Tuning a minibinder against a bacterial OmpA family protein

The target, a bacterial OmpA family protein or one domain of it: MKKVNTSAKNIFFVTGSAKLQPKSFKALNEVAAILKEDANLKLDIEGHTDNTGTDKINVPLSQNRAKSVFDYLVNKGGIDAGRLSSEGYGSSKPVADNKTAKGRGLNRRVEMKLKYY

The starting 74-residue minibinder: SEEESEENLTPEEDRERRRRRYADNMGELTAMYLGRRKARALNPGTEEERESDRAFARTYFEALPDFEEYMRRQ

Structure prediction before any mutation:
């Protein structure tokens, strides 16, 4: 089974909110189009934070942001909810150094991972 | 905006940026708590939904002392 991993670097939220900024919509619409072209594709949506604060708050924050992407794909993208999953990981899966401001910015992200089943 | 420049921050600027981020994050968590409370006032929901809301409220209120201590120490 081949797994296609997609990291959506163009997903942006309003400061202090899980509300998507409109500049995110192009990337999300492209993901929706891919999902519509092949009904056997599924998508895992993963929310991630930097290490600011504690995971007591960072898990629910990251989950809420992943849910916003999920909801956009369902409500605006027209994708069946059963083809999507969303999960928040808080700060547990860094991709860059949390000791630097640049690294923290890279860790504050949503990843979208295509799967074929 | 999540696009803020992170180049050439002094330790003090970085510390202030982190304080602001923590405050923004707590603001978001507060909005989530208030939104859940409002939704339940409008619709009692299922027992599973009510339990989820209670678990979230515990998380929220348990996080407040950590945040207050962090802000006080600066």
């Amino acid at each position: 089974m081949k797994k296609v991993n997609t990291s959506a670097k163009n997903i942006f939220f309003v400061t202090g909110s899980a509300k998507l900024q409109p500049k995110s919509f192009k990337a999300l619409n492209e993901v929706a189009a891919i999902l519509k072209e092949d009904a056997n594709l599924k998508l895992d949506i993963e929310g991630h934070t930097d290490n600011t604060g504690t995971d007591k708050i960072n898990v629910p924050l990251s989950q809420n942001r992943a849910k916003s992407v999920f909801d956009y794909l369902v409500n605006k993208g027209g994708i069946d909810a059963g083809r999507l999953s969303s999960e928040g990981y808080g700060s547990s899966k860094p991709v860059a150094d949390n000791k630097t401001a640049k690294g923290r910015g890279l860790n504050r992200r949503v990843e979208m991972k295509l799967k074929y089943y | 905006s999540e696009e803020e420049s992170e180049e050439n921050l002094t330790p003090e600027e970085d510390r202030e940026r982190r304080r602001r981020r923590y405050a923004d994050n707590m603001g978001e968590l507060t909005a989530m708590y208030l939104g859940r409370r409002k939704a339940r006032a409008l619709n009692p929901g299922t027992e599973e939904e009510r339990e989820s809301d209670r678990a979230f409220a515990r998380t929220y209120f348990e996080a407040l002392p950590d945040f207050e201590e962090y802000m006080r120490r600066q």

The site centred on a target helix carrying Lys56, Ile57, Pro60, Leu61, Asn64 and Arg65. Around it lay loops at Thr15 to Ala18 and Asp50 to Thr54, and a basic patch including Arg104 and Arg108. The binder met it with two helices and an N-terminal loop. All structures and changes in binding here were predicted, not measured.

1. L9M changed a residue in the binder's loop that only grazed the target's Ala101. With L9M, predicted binding weakened sharply. The binder adopted a different pose, and Met9 made no lasting contact. So light an original contact does not explain the loss.

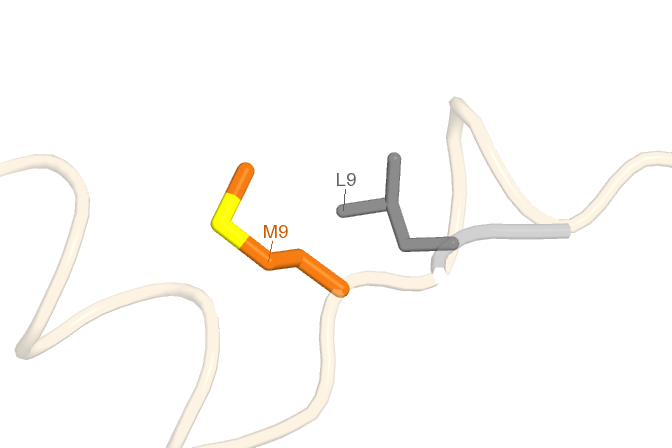
L9M with the binders overlaid and no target residue near enough to draw; close-ups show old side chains in gray, new ones in orange and target residues in blue. Here and below, any dashes link polar atoms that lie close in one sampled model; the discussion ignores those that don't recur across predictions.

2. E28L replaced a first-helix glutamate that lay against the target's Gly16, Ser17 and Leu61, hydrogen-bonded to the Ser17 backbone and formed a salt bridge with Arg65. The change made predicted binding little different, and was not kept. Leu28 still touched Ser17 and Leu61, so hydrophobic packing may have offset the lost polar bonds.

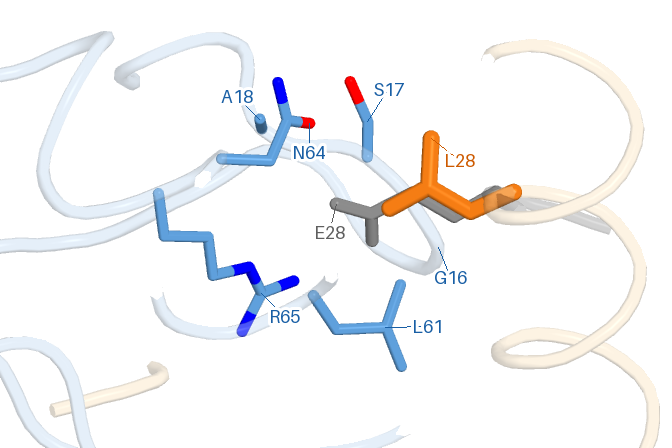
E28L beside the target's Gly16, Ser17, Leu61 and Arg65.

3. D24P altered a first-helix aspartate that brushed the target's Thr15 and Gly16. The binder bearing D24P was predicted to fall far short of the current lead. Its pose shifted, and Pro24 had no steady contact. Proline lacks a backbone amide hydrogen and probably disturbed the helix.

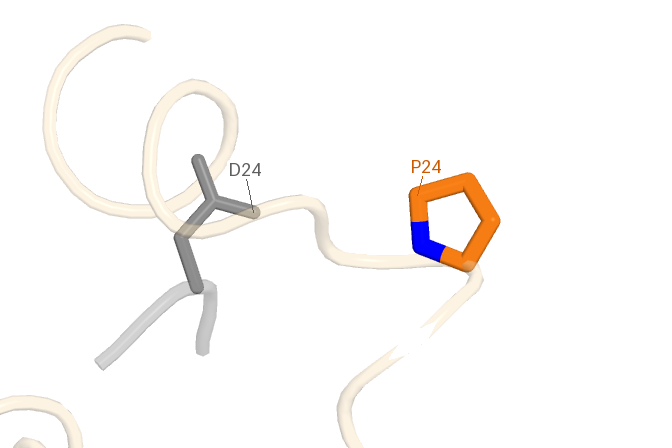
D24P with the binders overlaid and no target residue near enough to draw.

4. N25V swapped a first-helix asparagine resting on the target's Leu61. This binder was predicted to engage the target far less tightly than the current lead, and could not be placed with confidence. Valine branches close to the backbone, which may suit neither the helix nor the space available.

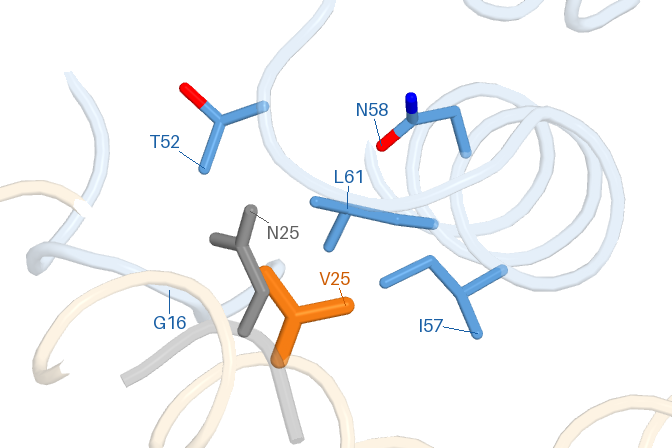
N25V beside the target's Gly16, Ile57 and Leu61.

5. S1G trimmed the binder's first residue, which had no regular contact with the target. With S1G, predicted binding held steady, and the lead stood. Gly1 skimmed the target's Ile11 and Phe12, while the binder's Glu2 lost its salt bridge to Arg108, suggesting that this bridge mattered little.

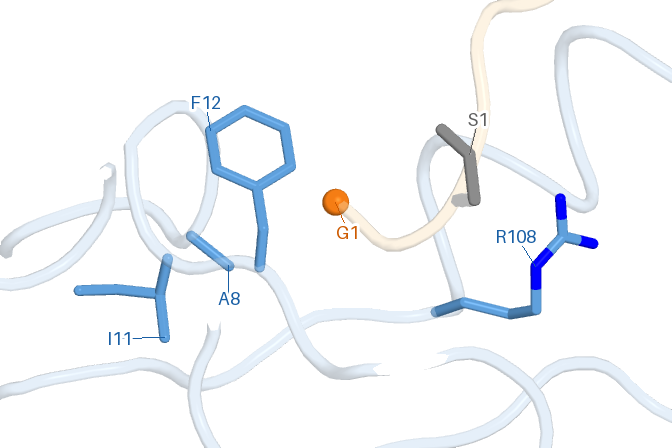
S1G with the binders overlaid, near the target's Ile11, Phe12 and Arg108.

6. E2V+Y22Q+E28H changed Glu2, which paired with the target's Arg108; Tyr22, which lay on Thr52, Gly53 and Ile57; and Glu28, the partner of Ser17 and Arg65. The trio made predicted binding much weaker, and no reliable pose emerged. Losing the aromatic ring is a plausible cause, but the changes cannot be separated.

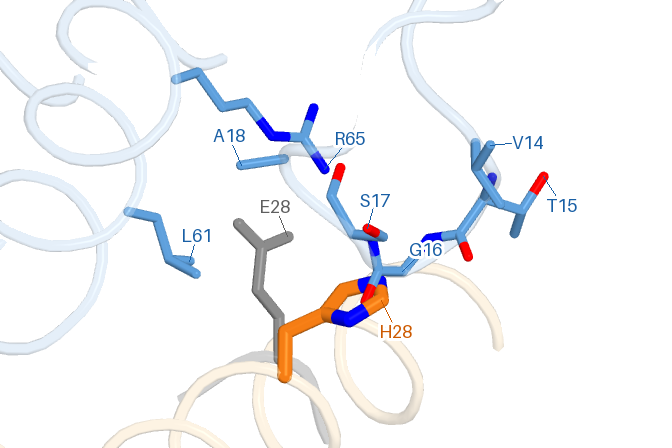
E28H on the earlier pose, beside the target's Ser17, Leu61 and Arg65.

7. D66E lengthened a second-helix residue that formed a salt bridge with the target's Lys56. The binder bearing D66E outperformed the current lead in the predictions and replaced it. Glu66 kept the bridge and also packed against the lysine, probably thanks to its extra methylene. The binder's Ala63 reached Ile57, while Glu2 let go of Arg108 and Glu6 of Lys102.

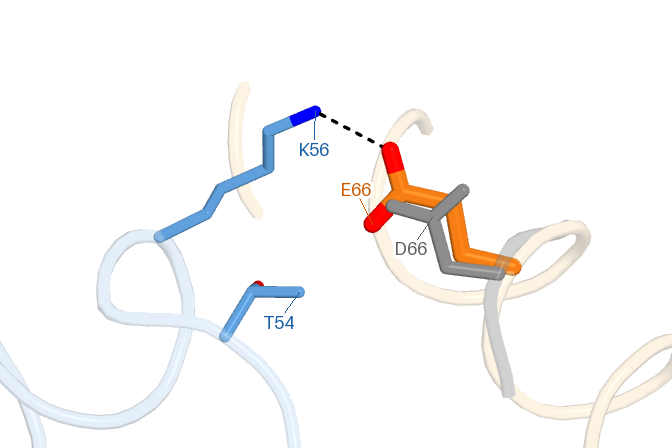
D66E beside the target's Thr54 and Lys56.

8. M26D put an acid in place of a first-helix methionine that leaned on the target's Ile57. The variant was expected to bind far less tightly than the current lead, and had no dependable pose. A short, charged side chain is probably costly to bury against isoleucine.

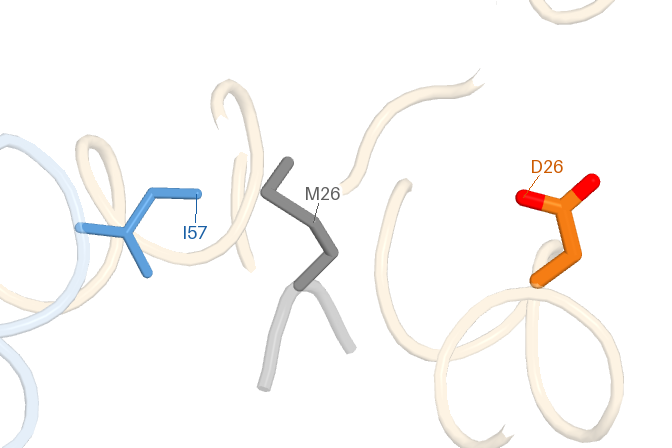
M26D on the earlier pose, beside the target's Ile57.

9. R18E reversed the charge of a first-helix arginine that hydrogen-bonded to the target's Asn51 and Thr52 and lay against the similarly charged Arg104. With R18E, predicted binding weakened. Glu18 lost the Asn51 bonds but kept one to Thr52 and gained a salt bridge with Arg104. These contacts do not readily explain the drop; perhaps the new acid sat poorly beside the binder's Asp14, already paired with Arg104.

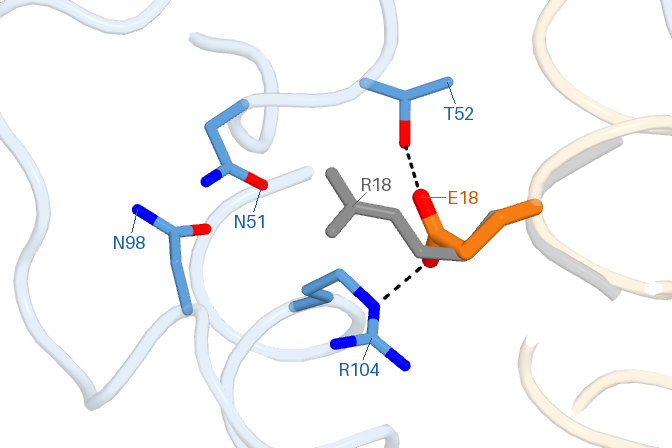
R18E beside the target's Asn51, Thr52 and Arg104.

10. E6Q neutralized a loop glutamate that touched the target's Ala101 and paired with Arg108. It made no real difference to predicted binding and was set aside. Gln6 lost the bridge and only grazed Ala101, another sign that the loop's charge pairs contributed little.

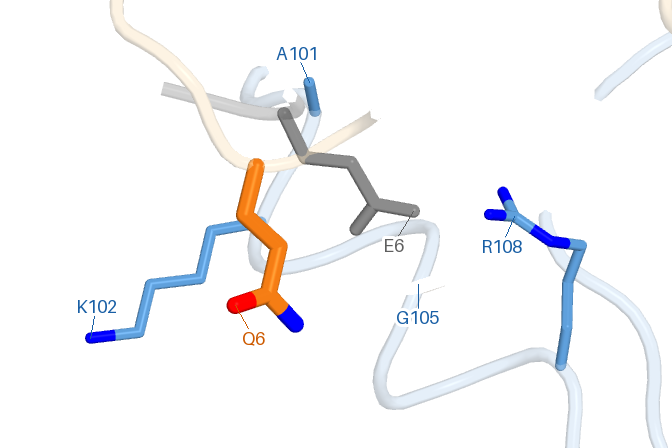
E6Q near the target's Ala101 and Arg108.

11. R18K kept the positive charge at the binder position facing the target's Asn51, Thr52 and Arg104. The binder bearing R18K was predicted to perform like the current lead, which stayed in place. Lys18 still lay against Arg104 but made none of arginine's hydrogen bonds, so those appeared dispensable.

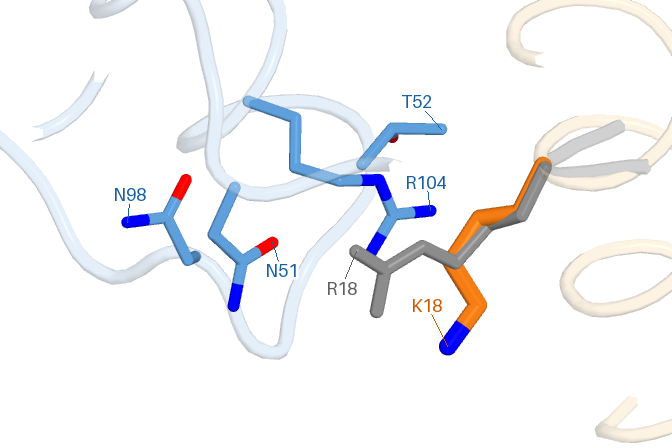
R18K beside the target's Asn51, Thr52 and Arg104.

12. Y22S removed the binder's ring from the target's Thr52, Gly53 and Ile57. This binder was modelled as engaging far less tightly than the current lead. Ser22 scarcely reached Thr52, and the binder's Met32, Thr59 and Ala63 lost contacts with Pro60, Lys56 and Ile57, respectively. The broad ring probably helped seat both helices.

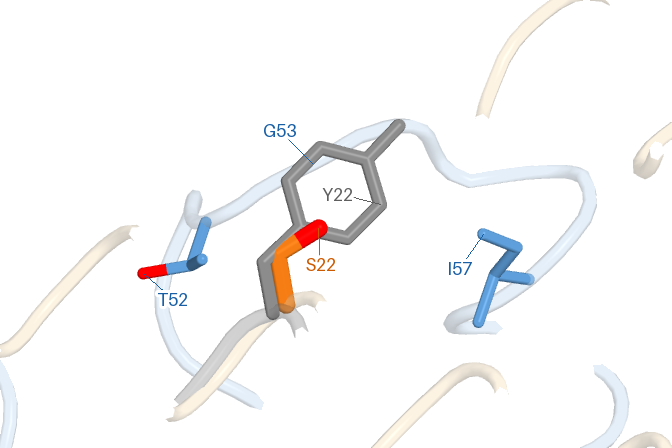
Y22S beside the target's Thr52, Gly53 and Ile57.

13. T59N changed a second-helix threonine that rested on the target's Lys56. With T59N, predicted binding improved, and this became the current lead. Asn59 kept the packing and added a hydrogen bond to the Lys56 backbone, which likely settled the helix. The binder's Glu62 now touched Lys56, Ala63 switched to it from Ile57, and Leu29 reached Leu61.

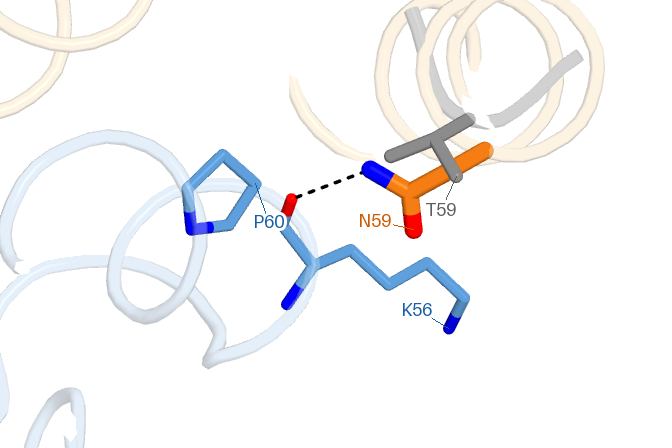
T59N beside the target's Lys56 and Pro60.

14. N59D turned that asparagine, bonded to the target's Lys56 backbone, into an acid of similar shape. The change made predicted binding much weaker. Asp59 hardly touched Lys56, and the binder's Glu62 and Ala63 lost hold of it too. Aspartate cannot donate a hydrogen bond to a backbone carbonyl and, unlike threonine or asparagine, its charge may be repelled by one.

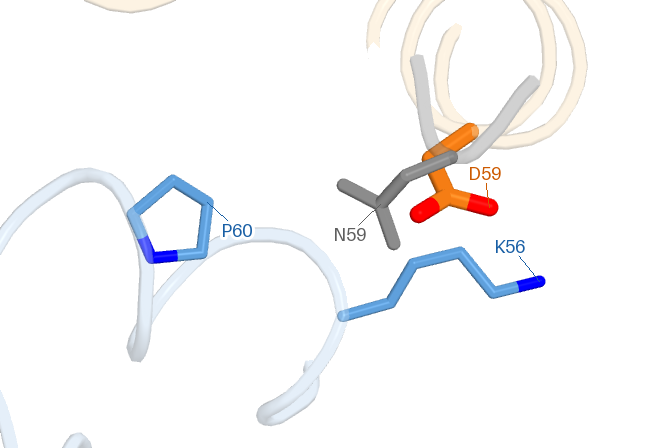
N59D beside the target's Lys56 and Pro60.

15. D24F+N25S+E28D altered three first-helix residues: Asp24 near the target's Thr15, Asn25 on Leu61, and Glu28, bonded to Ser17, Ala18 and Arg65. The binder bearing them fell far behind the current lead in the predictions. Phe24 packed against Thr15, but Ser25 and Asp28 made only glancing contacts, and the Arg65 bridge vanished. Shortening two side chains may have loosened the fit around Leu61, though no single change can be blamed.

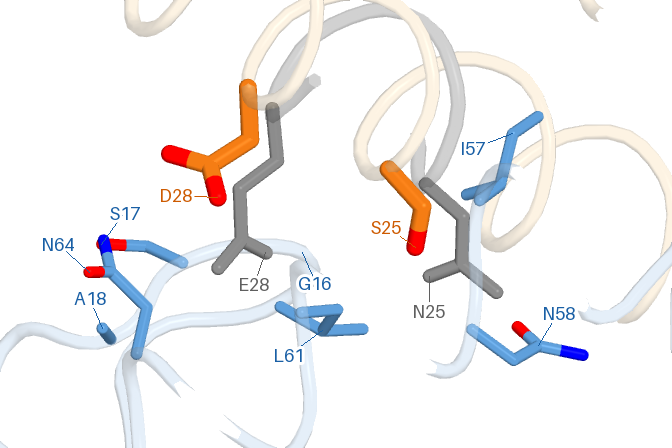
E28D and N25S beside the target's Gly16, Ser17, Ala18 and Leu61.

16. E2H+R18I+P65G changed Glu2, by then just brushing the target's Thr15; Arg18, against Asn51, Thr52 and Arg104; and second-helix Pro65, which had no steady contact. This binder was predicted to engage more tightly than the current lead and took over. Ile18 packed against Arg104, His2 and Gly65 had no lasting contacts, and the binder's Glu66 gained a hydrogen bond to Thr54. Relief of charge repulsion or removal of a helical proline could have helped, but neither was tested alone.

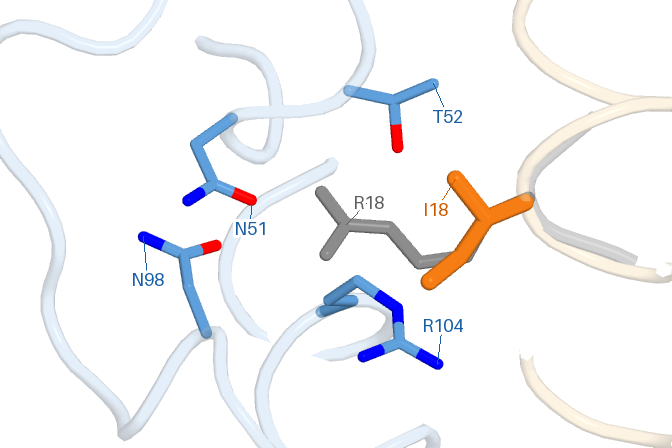
R18I beside the target's Asn51, Thr52 and Arg104.

17. L29W enlarged a first-helix leucine nestled among the target's Ile57, Pro60 and Leu61. With L29W, predicted binding dropped steeply, and the pose became uncertain. Tryptophan was probably too bulky for a space that leucine already filled.

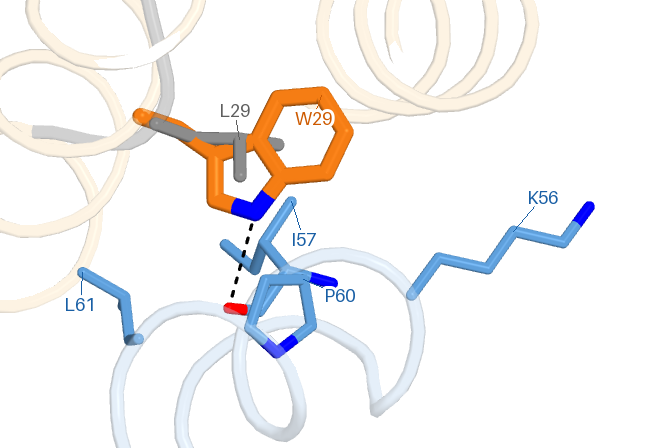
L29W beside the target's Ile57, Pro60 and Leu61.

18. E62G removed a second-helix side chain lying against the target's Lys56. It left predicted binding about the same and was not adopted. Gly62 only grazed Lys56, and the binder's Phe56 lost contact with Pro60. Asn59 and Glu66 presumably held the lysine well enough.

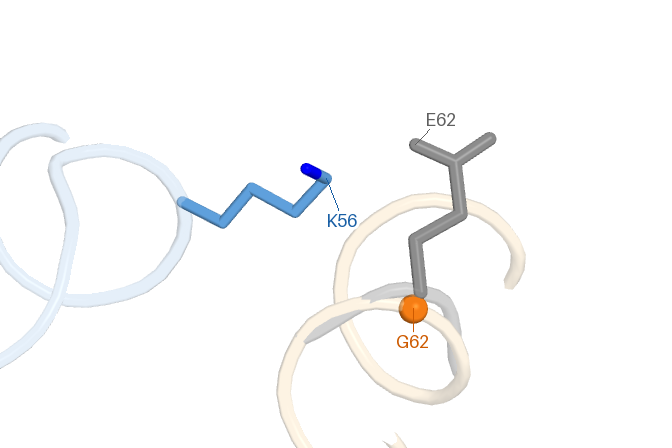
E62G beside the target's Lys56.

19. R21E+G27F+N43S changed first-helix Arg21, which paired with the target's Asp50 and lay against Thr52 and Arg108, plus Gly27 and Asn43, neither in steady contact. The binder bearing them was predicted to underperform the current lead. Glu21 gained a salt bridge to Arg108 and a hydrogen bond to Thr52, but now faced Asp50 with a like charge. Phe27 brushed Gly16, and Ser43 stayed clear. Repulsion from Asp50 may have contributed, though the grouped changes leave that open.

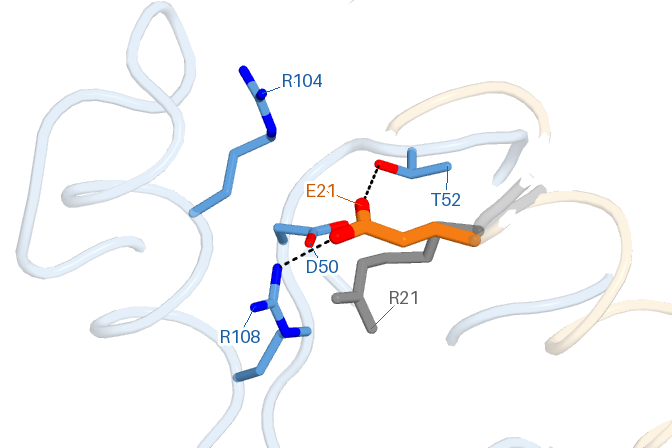
R21E beside the target's Asp50, Thr52 and Arg108.

The best design came from step 16 and carried E2H+R18I+T59N+P65G+D66E. It was predicted to bind far better than the start, with a confidently modelled interface.

Its sequence: SHEESEENLTPEEDRERIRRRYADNMGELTAMYLGRRKARALNPGTEEERESDRAFARNYFEALGEFEEYMRRQ

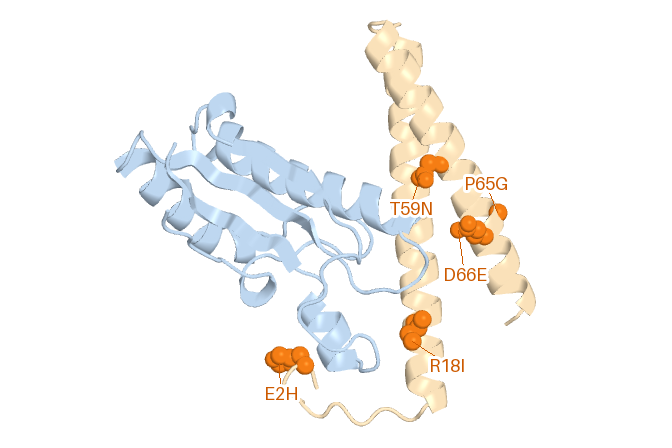
The final complex, with the target in pale blue, the binder in pale orange and side chains that differ from the start as orange spheres.

On the binder's first helix, the predictions favored a large aromatic at 22 over the target's Thr52, Gly53 and Ile57, with hydrophobic Met26 and a medium-sized Leu29 covering the Ile57, Pro60 and Leu61 patch. Asn25 was best left against Leu61, and position 28 accepted glutamate or leucine. On the second helix, they favored holding the target's Lys56 with a neutral hydrogen-bond donor at 59 and the longer acid, glutamate, at 66.

Near the target's Arg104 and Arg108, the best design used Asp14, Ile18 and Arg21, and neither variant that added a salt bridge there improved predicted binding. The binder's Ser1, Glu6 and Glu62 tolerated change, but Leu9 did not, despite its light contact. The predictions argued against acids at 18, 26 and 59, proline at 24, valine at 25, a small residue at 22 and extra bulk at 29.